The target is an ester cyclase from Actinomycetes.

Target sequence: MTNPSQHIIEVVRAFYEPFRTGDTSIYDRILAADWLDIPLAPGQQQGPAGMAAQIALFRHAMPDYDVKHEDLVAGGDRVAVRNTVSGTHQGAFMGHEPTGRRIEMRTMDIHQVRDNKIITTWHLEDFAGLMAQLGAPAAAPTPGAWA

Starting minibinder sequence: SEIARNDKVVDDYVREVTALARAGDKEGFKKKAKELQDFVAKNKVSDDAKIVTIAINYFVEGNPYYAYSLAKSLAKRTGNPVFADLASAFKGLL

The predicted pose of the binder on its target:
Amino acid sequence: MTNPSQHIIEVVRAFYEPFRTGDTSIYDRILAADWLDIPLAPGQQQGPAGMAAQIALFRHAMPDYDVKHEDLVAGGDRVAVRNTVSGTHQGAFMGHEPTGRRIEMRTMDIHQVRDNKIITTWHLEDFAGLMAQLGAPAAAPTPGAWA
Amino acid sequence: SEIARNDKVVDDYVREVTALARAGDKEGFKKKAKELQDFVAKNKVSDDAKIVTIAINYFVEGNPYYAYSLAKSLAKRTGNPVFADLASAFKGLL
Repeated sequence: MTNPSQHIIEVVRAFYEPFRTGDTSIYDRILAADWLDIPLAPGQQQGPAGMAAQIALFRHAMPDYDVKHEDLVAGGDRVAVRNTVSGTHQGAFMGHEPTGRRIEMRTMDIHQVRDNKIITTWHLEDFAGLMAQLGAPAAAPTPGAWA
Repeated sequence: SEIARNDKVVDDYVREVTALARAGDKEGFKKKAKELQDFVAKNKVSDDAKIVTIAINYFVEGNPYYAYSLAKSLAKRTGNPVFADLASAFKGLL
């Protein structure tokens, strides 16, 4: 028997599979139809269709896009996730032509889960740290560790 | 296939917005960009079609350098001449 916290953690882990695979079909099962992504990227539509487009964009930029969960903390109907995103910069991204570099981006997300579906996601990305990597000389040190 | 048929519709939209961009028809461009966005939201399309729609939306939102960079990158990866023509139109407007 799965305890309530383990169940919502499993739903939240599933949210990240399309980032690794490119297959967004799971969102029909784990995102509410009126799921809110906060904030939206410029021109992003709310909901699963908007997220599918963002995933396509990220994977175009980094076909080996991966997410490592550094920490997952459940409380009430929410899960906070601290992530390291990584990939090889092979497509245009954030206004930069492909550099071929390995990059890492730190992110934090909070997902709110009801009835086994995510209803709201709040997210922040360390774009400043990412942009520093893209502007740095080759073989420059990565940003400081936060694992 | 459904995706292949819908991607041809997306290519038609991209041709139209390219022509509108070159004509300097900003309001026509915005209207057609919205129609494309609505089409992609309601229909099964390829990832390439989603990405080119994002590029067009960045141009509308006043980030023409990212719009150009994204269209150019997509054209190179896909070999699609419709996307290359879009990138060319955006470059001329930078």

Every structure and outcome described here reflects a computed view of the interface, not a laboratory measurement.

The S69T replacement adds a methyl group to a serine in binder helix 4 that hydrogen bonds to target E97. Our model suggests that S69T enhances recognition of the target, and the variant becomes the working design. The threonine only grazes target A92, G95 and E97. Nearby, binder Y65 settles against target G95, while binder Y66 loses its contact with target F93 and its hydrogen bond to the M94 backbone. The serine's hydrogen bond thus appears dispensable, although the contacts do not clearly explain the gain.

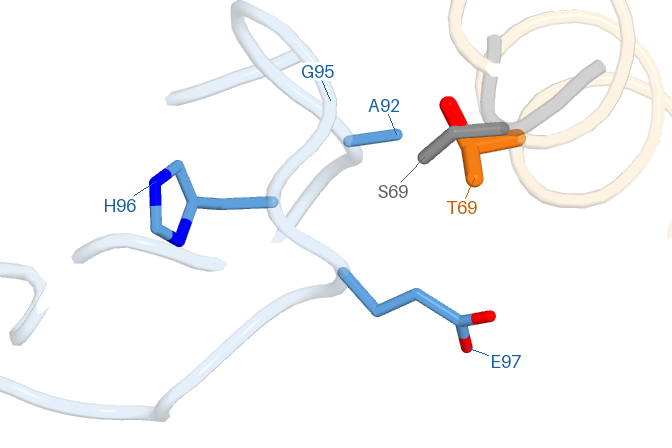
S69T is shown with target A92, G95, H96 and E97, with the old side chain in gray, the new one in orange and target residues in blue. The close-ups each come from a single predicted structure, whose polar contacts are dashed; a bond that most other predictions lack is treated as absent in the text.

In binder helix 3, I54 rests against A53 and L57 of a target helix, and I54W puts a much larger aromatic side chain there. I54W is predicted to leave the design a far weaker binder and is set aside. The tryptophan keeps target L57 but trades A53 for Q54, and binder E61 comes to touch target G43. The indole is probably too bulky to sit over the alanine as isoleucine does.

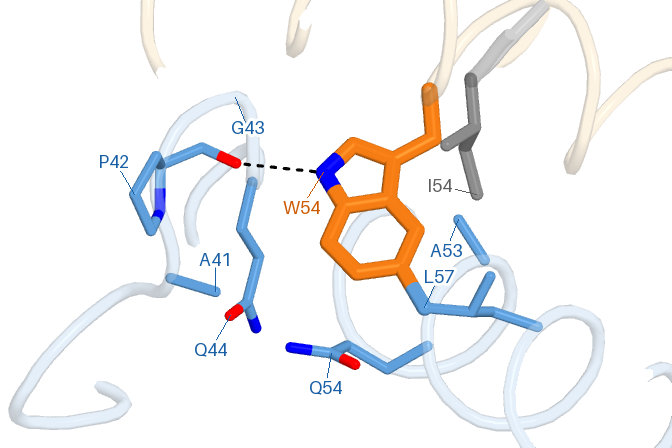
I54W is shown with target A53, Q54, L57 and the segment from A41 to Q44.

Binder I51, one turn earlier in the same helix, contacts target A56 and H60, and I51V shortens it by one carbon. This replacement improves the computed affinity for the target and joins S69T in the working design. Valine retains both partners. A smaller branched side chain may cover the same patch with less crowding between the helices.

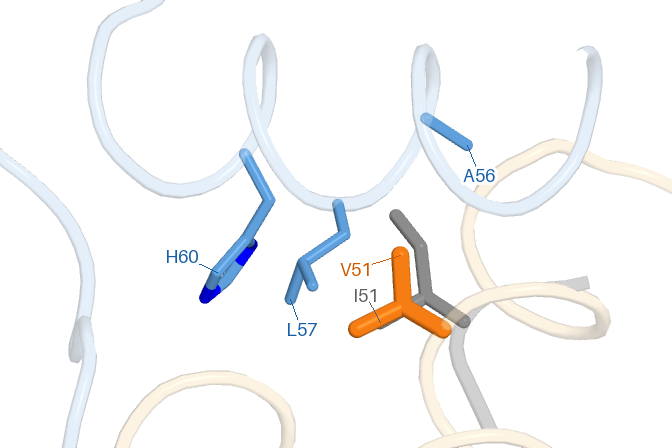
I51V is shown beside target A56, L57 and H60.

Here V51W is examined, exchanging the valine that lies against target A56 and H60 for tryptophan. Modelled binding is greatly diminished by it, so valine stays. The variant cannot be placed reliably on the target, and no new contacts can be assigned. The order of preference, valine over isoleucine over tryptophan, suggests that space at this position is tight.

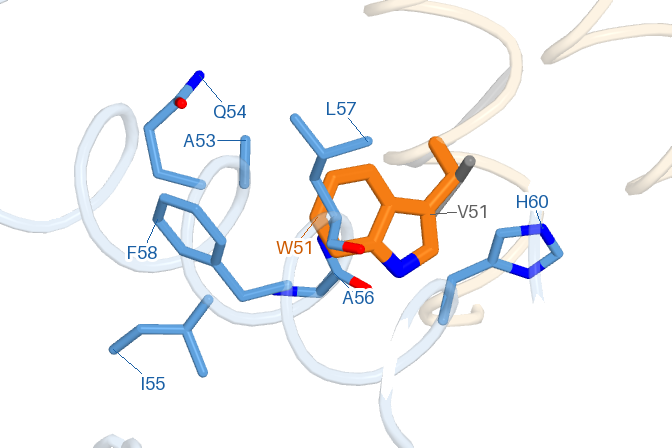
V51W is laid onto the earlier design's pose, with target A53 through F58 and H60.

The Y65S variant removes a ring in binder helix 4 that leans on G95 in a target loop. Our model suggests that Y65S has little effect on recognition of the target, and the working design keeps tyrosine. Serine makes no consistent target contact, but binder Y66 regains its packing with target F93 and its hydrogen bond to the M94 backbone. Either the ring contributes little or its neighbor compensates for the loss.

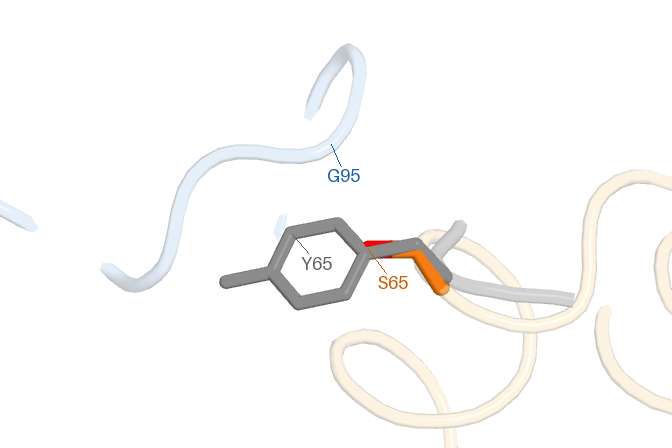
Y65S is shown next to target G95.

Binder T69 sits against target G95 in the working design, and T69W gives it a large, flat side chain. T69W is expected to make the design a weaker binder and is not retained. The tryptophan lies against target E97, while binder Y66 gains contact with target A92 and F93 and a hydrogen bond to the M94 backbone. However, binder Y65, K72 and S73 lose their packing with target G95, E97 and A92, respectively. The added bulk likely disturbs the fit of helix 4 along this loop.

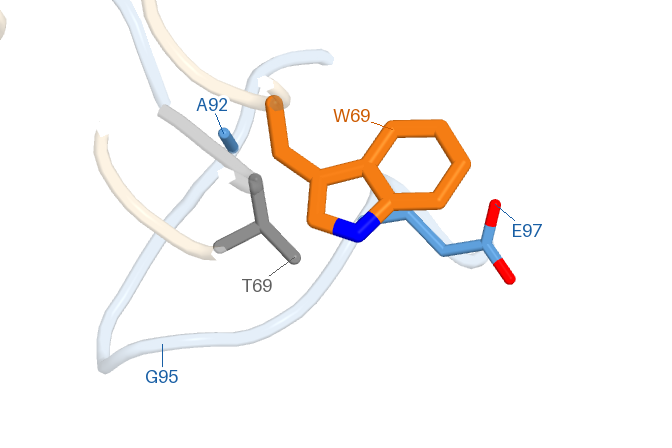
T69W is shown with target A92, G95 and E97.

Near the start of binder helix 3, D47 touches target A56, and D47I exchanges its acidic side chain for a branched hydrocarbon. The replacement sharply weakens predicted affinity for the target, so aspartate remains. Isoleucine still touches target A56 and binder T69 picks up target E97, but binder K50 comes away from target A53. Aspartate may help position that lysine one turn along, or its charge may stabilize the amino end of the helix.

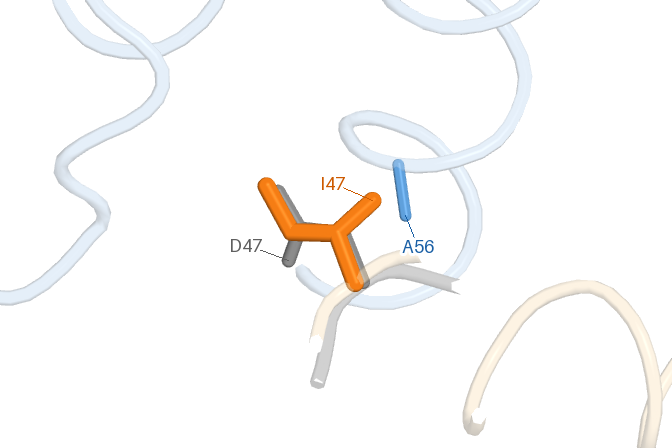
D47I is shown beside target A56.

The Y65R variant places a flexible, positively charged side chain where the binder's tyrosine meets target G95. Computed binding is essentially unaffected by it, and the working design is unchanged. Arginine finds no lasting partner on the target. Binder Y66 again recovers target F93 and the hydrogen bond to the M94 backbone, and binder T69 touches target E97. Together with Y65S, this suggests that position 65 tolerates very different chemistry.

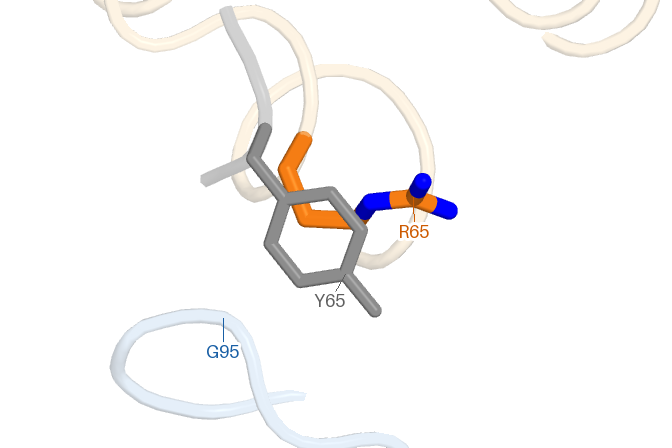
Y65R is shown next to target G95.

In binder helix 4, L70 makes a hydrophobic contact with target L57, and L70Y introduces a longer, aromatic side chain with a hydroxyl group. Our model suggests that L70Y hinders recognition of the target, and leucine is kept. Tyrosine maintains the contact with target L57, reaches H60, A92 and F93, and hydrogen bonds to the M94 backbone, while binder E61 parts from target P42. Accommodating the ring may shift the binder at a cost that the extra contacts do not repay.

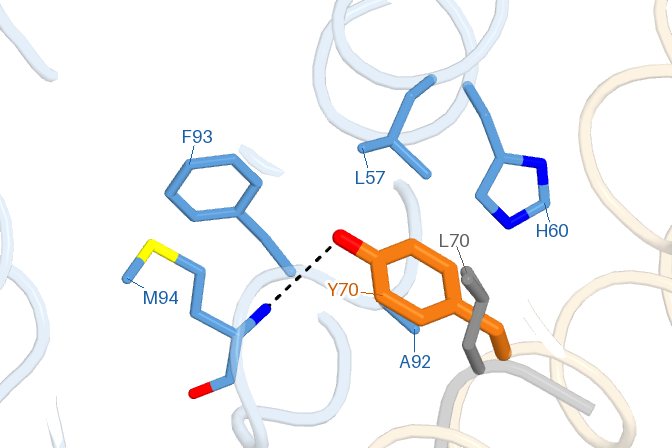
L70Y is shown among target L57, H60, A92, F93 and M94.

Binder D38, in helix 2, only brushes target Q45, and D38L makes it nonpolar. D38L is predicted to leave the design about as good a binder as before and is not carried forward. Leucine forms no stable target contact. Elsewhere, binder Y66 engages target F93 and the M94 backbone, and binder T69 meets target E97. Position 38 probably lies too far toward the rim for this change to matter.

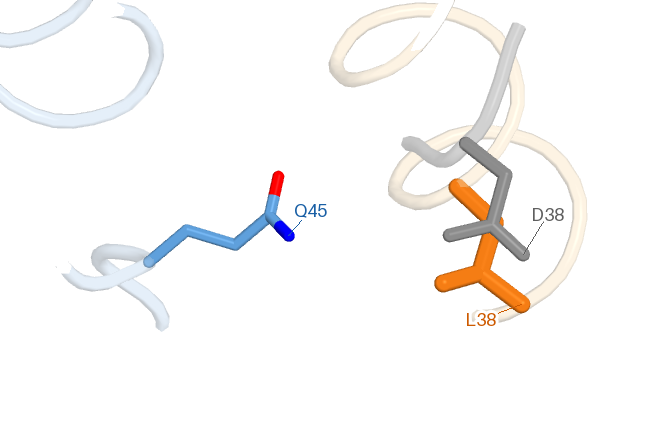
D38L is shown near target Q45.

The D47V replacement puts a small hydrophobic residue in place of the binder aspartate that contacts target A56. It greatly weakens modelled affinity for the target and is dropped. Valine preserves that contact, but binder K50 loses target A53, just as with isoleucine. The shared pattern supports a structural role for aspartate, though it cannot separate the loss of charge from the introduction of beta branching.

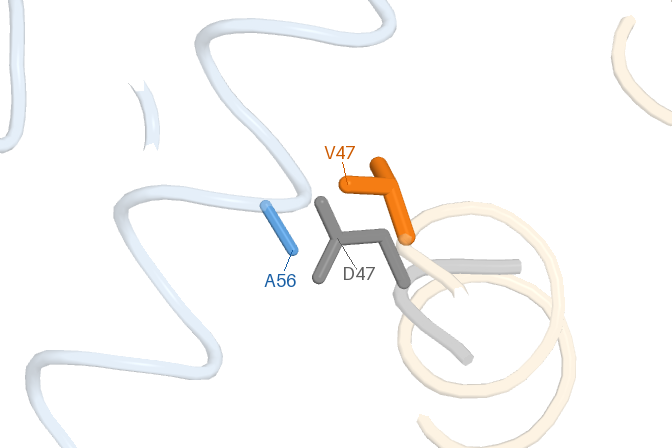
D47V is shown beside target A56.

Here K72S is examined, shortening a lysine in binder helix 4 that lies against target E97 and forms a salt bridge with it. Predicted binding is largely unaffected, and the working design retains lysine. Serine has no persistent contact with the target, and binder R77 loses a hydrogen bond to target H60. Meanwhile, binder S73 reaches target G91, and binder Y66 regains target F93 and the M94 backbone. The salt bridge may be worth little, as is common for pairs exposed to water, or the new contacts may offset it.

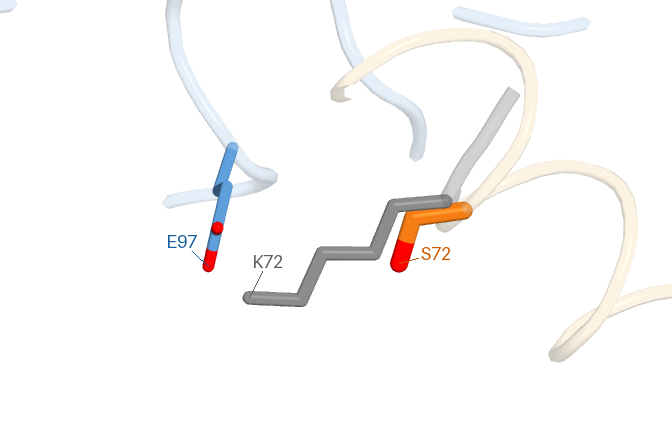
K72S is shown with target E97.

In binder helix 2, Q37 hydrogen bonds to the backbone of target G43 and rests on Q45 in the same target loop. Q37N keeps the amide on a shorter stem. Our model suggests that Q37N enhances recognition of the target, and the working design becomes Q37N+I51V+S69T. Asparagine merely skims target G43 and Q45, while binder K50 gains target A52 and binder T69 gains target E97. Drawing back from this loop may let the rest of the binder seat more comfortably.

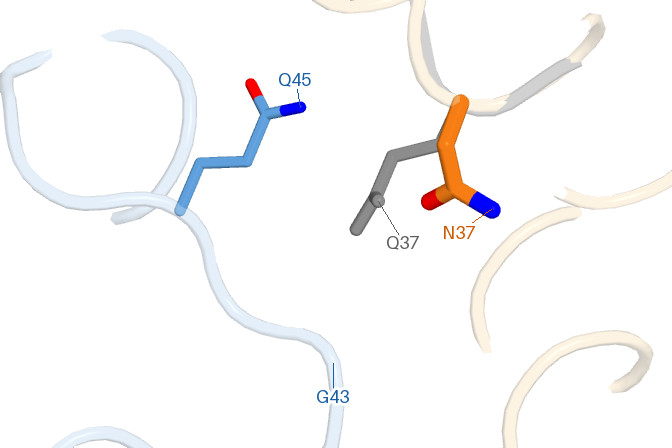
Q37N is shown with target G43 and Q45.

Binder T69 now contacts target E97, and T69H substitutes an imidazole ring that can donate or accept hydrogen bonds. T69H is computed to leave the design a weaker binder, so threonine stays. Histidine packs against target G95 and E97 and hydrogen bonds to the latter. Serine also made such a bond, and both fare worse than threonine, as does tryptophan. A compact fit therefore seems to count for more here than bonding to the glutamate.

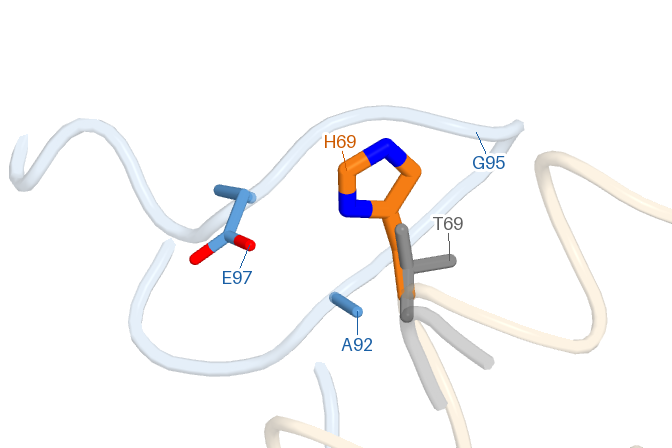
T69H is shown with target A92, G95 and E97.

The F59L variant changes a residue of binder helix 3 that has no regular contact with the target from aromatic to aliphatic. It improves predicted affinity for the target and is added to the working design. Leucine likewise stays off the target, but binder N37, V51 and I54 gain packing with target Q45, L57 and Q54, respectively, while binder T69 and K72 lose packing with target E97. The effect is presumably indirect, perhaps through a change in how the binder's own helices fit together.

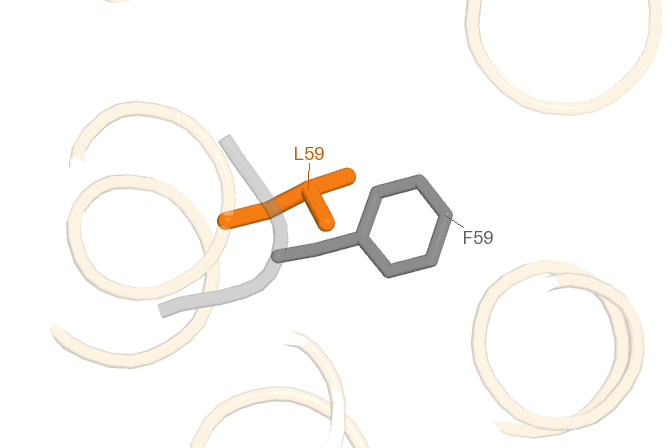
F59L is shown with no target residue close enough to be drawn.

Here Y65F is examined, removing the hydroxyl from the binder ring that covers target G95. Modelled binding is about the same with it, and tyrosine is retained. Phenylalanine touches the same glycine, so the hydroxyl appears unnecessary, in keeping with the tolerance for serine and arginine at this position.

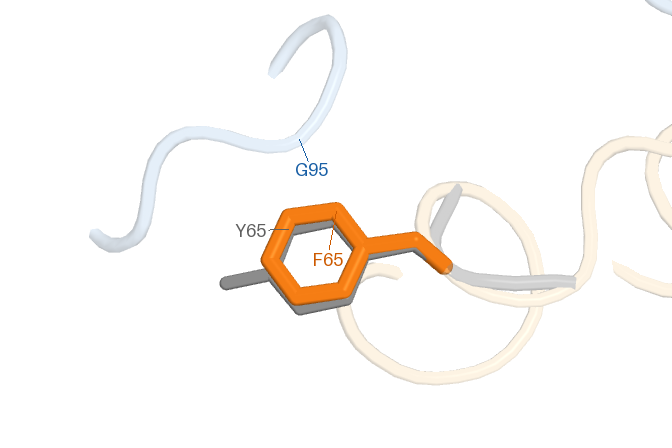
Y65F is shown next to target G95.

The best design overall is Q37N+I51V+F59L+S69T, which has a confidently modelled interface and is predicted to bind far better than the starting design.

Final sequence: SEIARNDKVVDDYVREVTALARAGDKEGFKKKAKELNDFVAKNKVSDDAKVVTIAINYLVEGNPYYAYTLAKSLAKRTGNPVFADLASAFKGLL

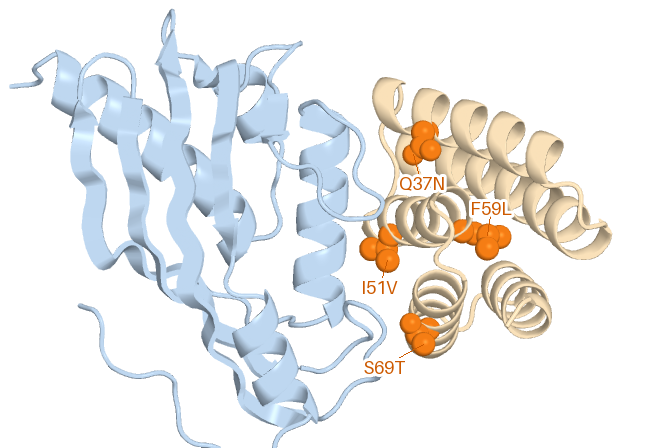
The whole final complex is shown with the target in pale blue, the binder in pale orange and the side chains of Q37N+I51V+F59L+S69T as orange spheres.

The predictions favor a binder that meets the target helix bearing A53, A56, L57 and H60 with modestly sized aliphatic side chains: valine at binder position 51, isoleucine at 54 and leucine at 70. Aspartate is preferred at 47, alongside binder K50, while binder S73, L74 and R77 gather around target H60, although the contributions of these neighbors are untested. The flanking target loops suit short polar residues, with threonine at binder position 69 near target G95 and asparagine at 37 near target Q45. Away from the contact surface, leucine is favored over phenylalanine at 59, and binder positions 38, 65 and 72 tolerate the replacements tried. The predictions argue against large rings at binder positions 51, 54, 69 and 70, even where they add contacts or hydrogen bonds, and against branched hydrophobic residues at 47.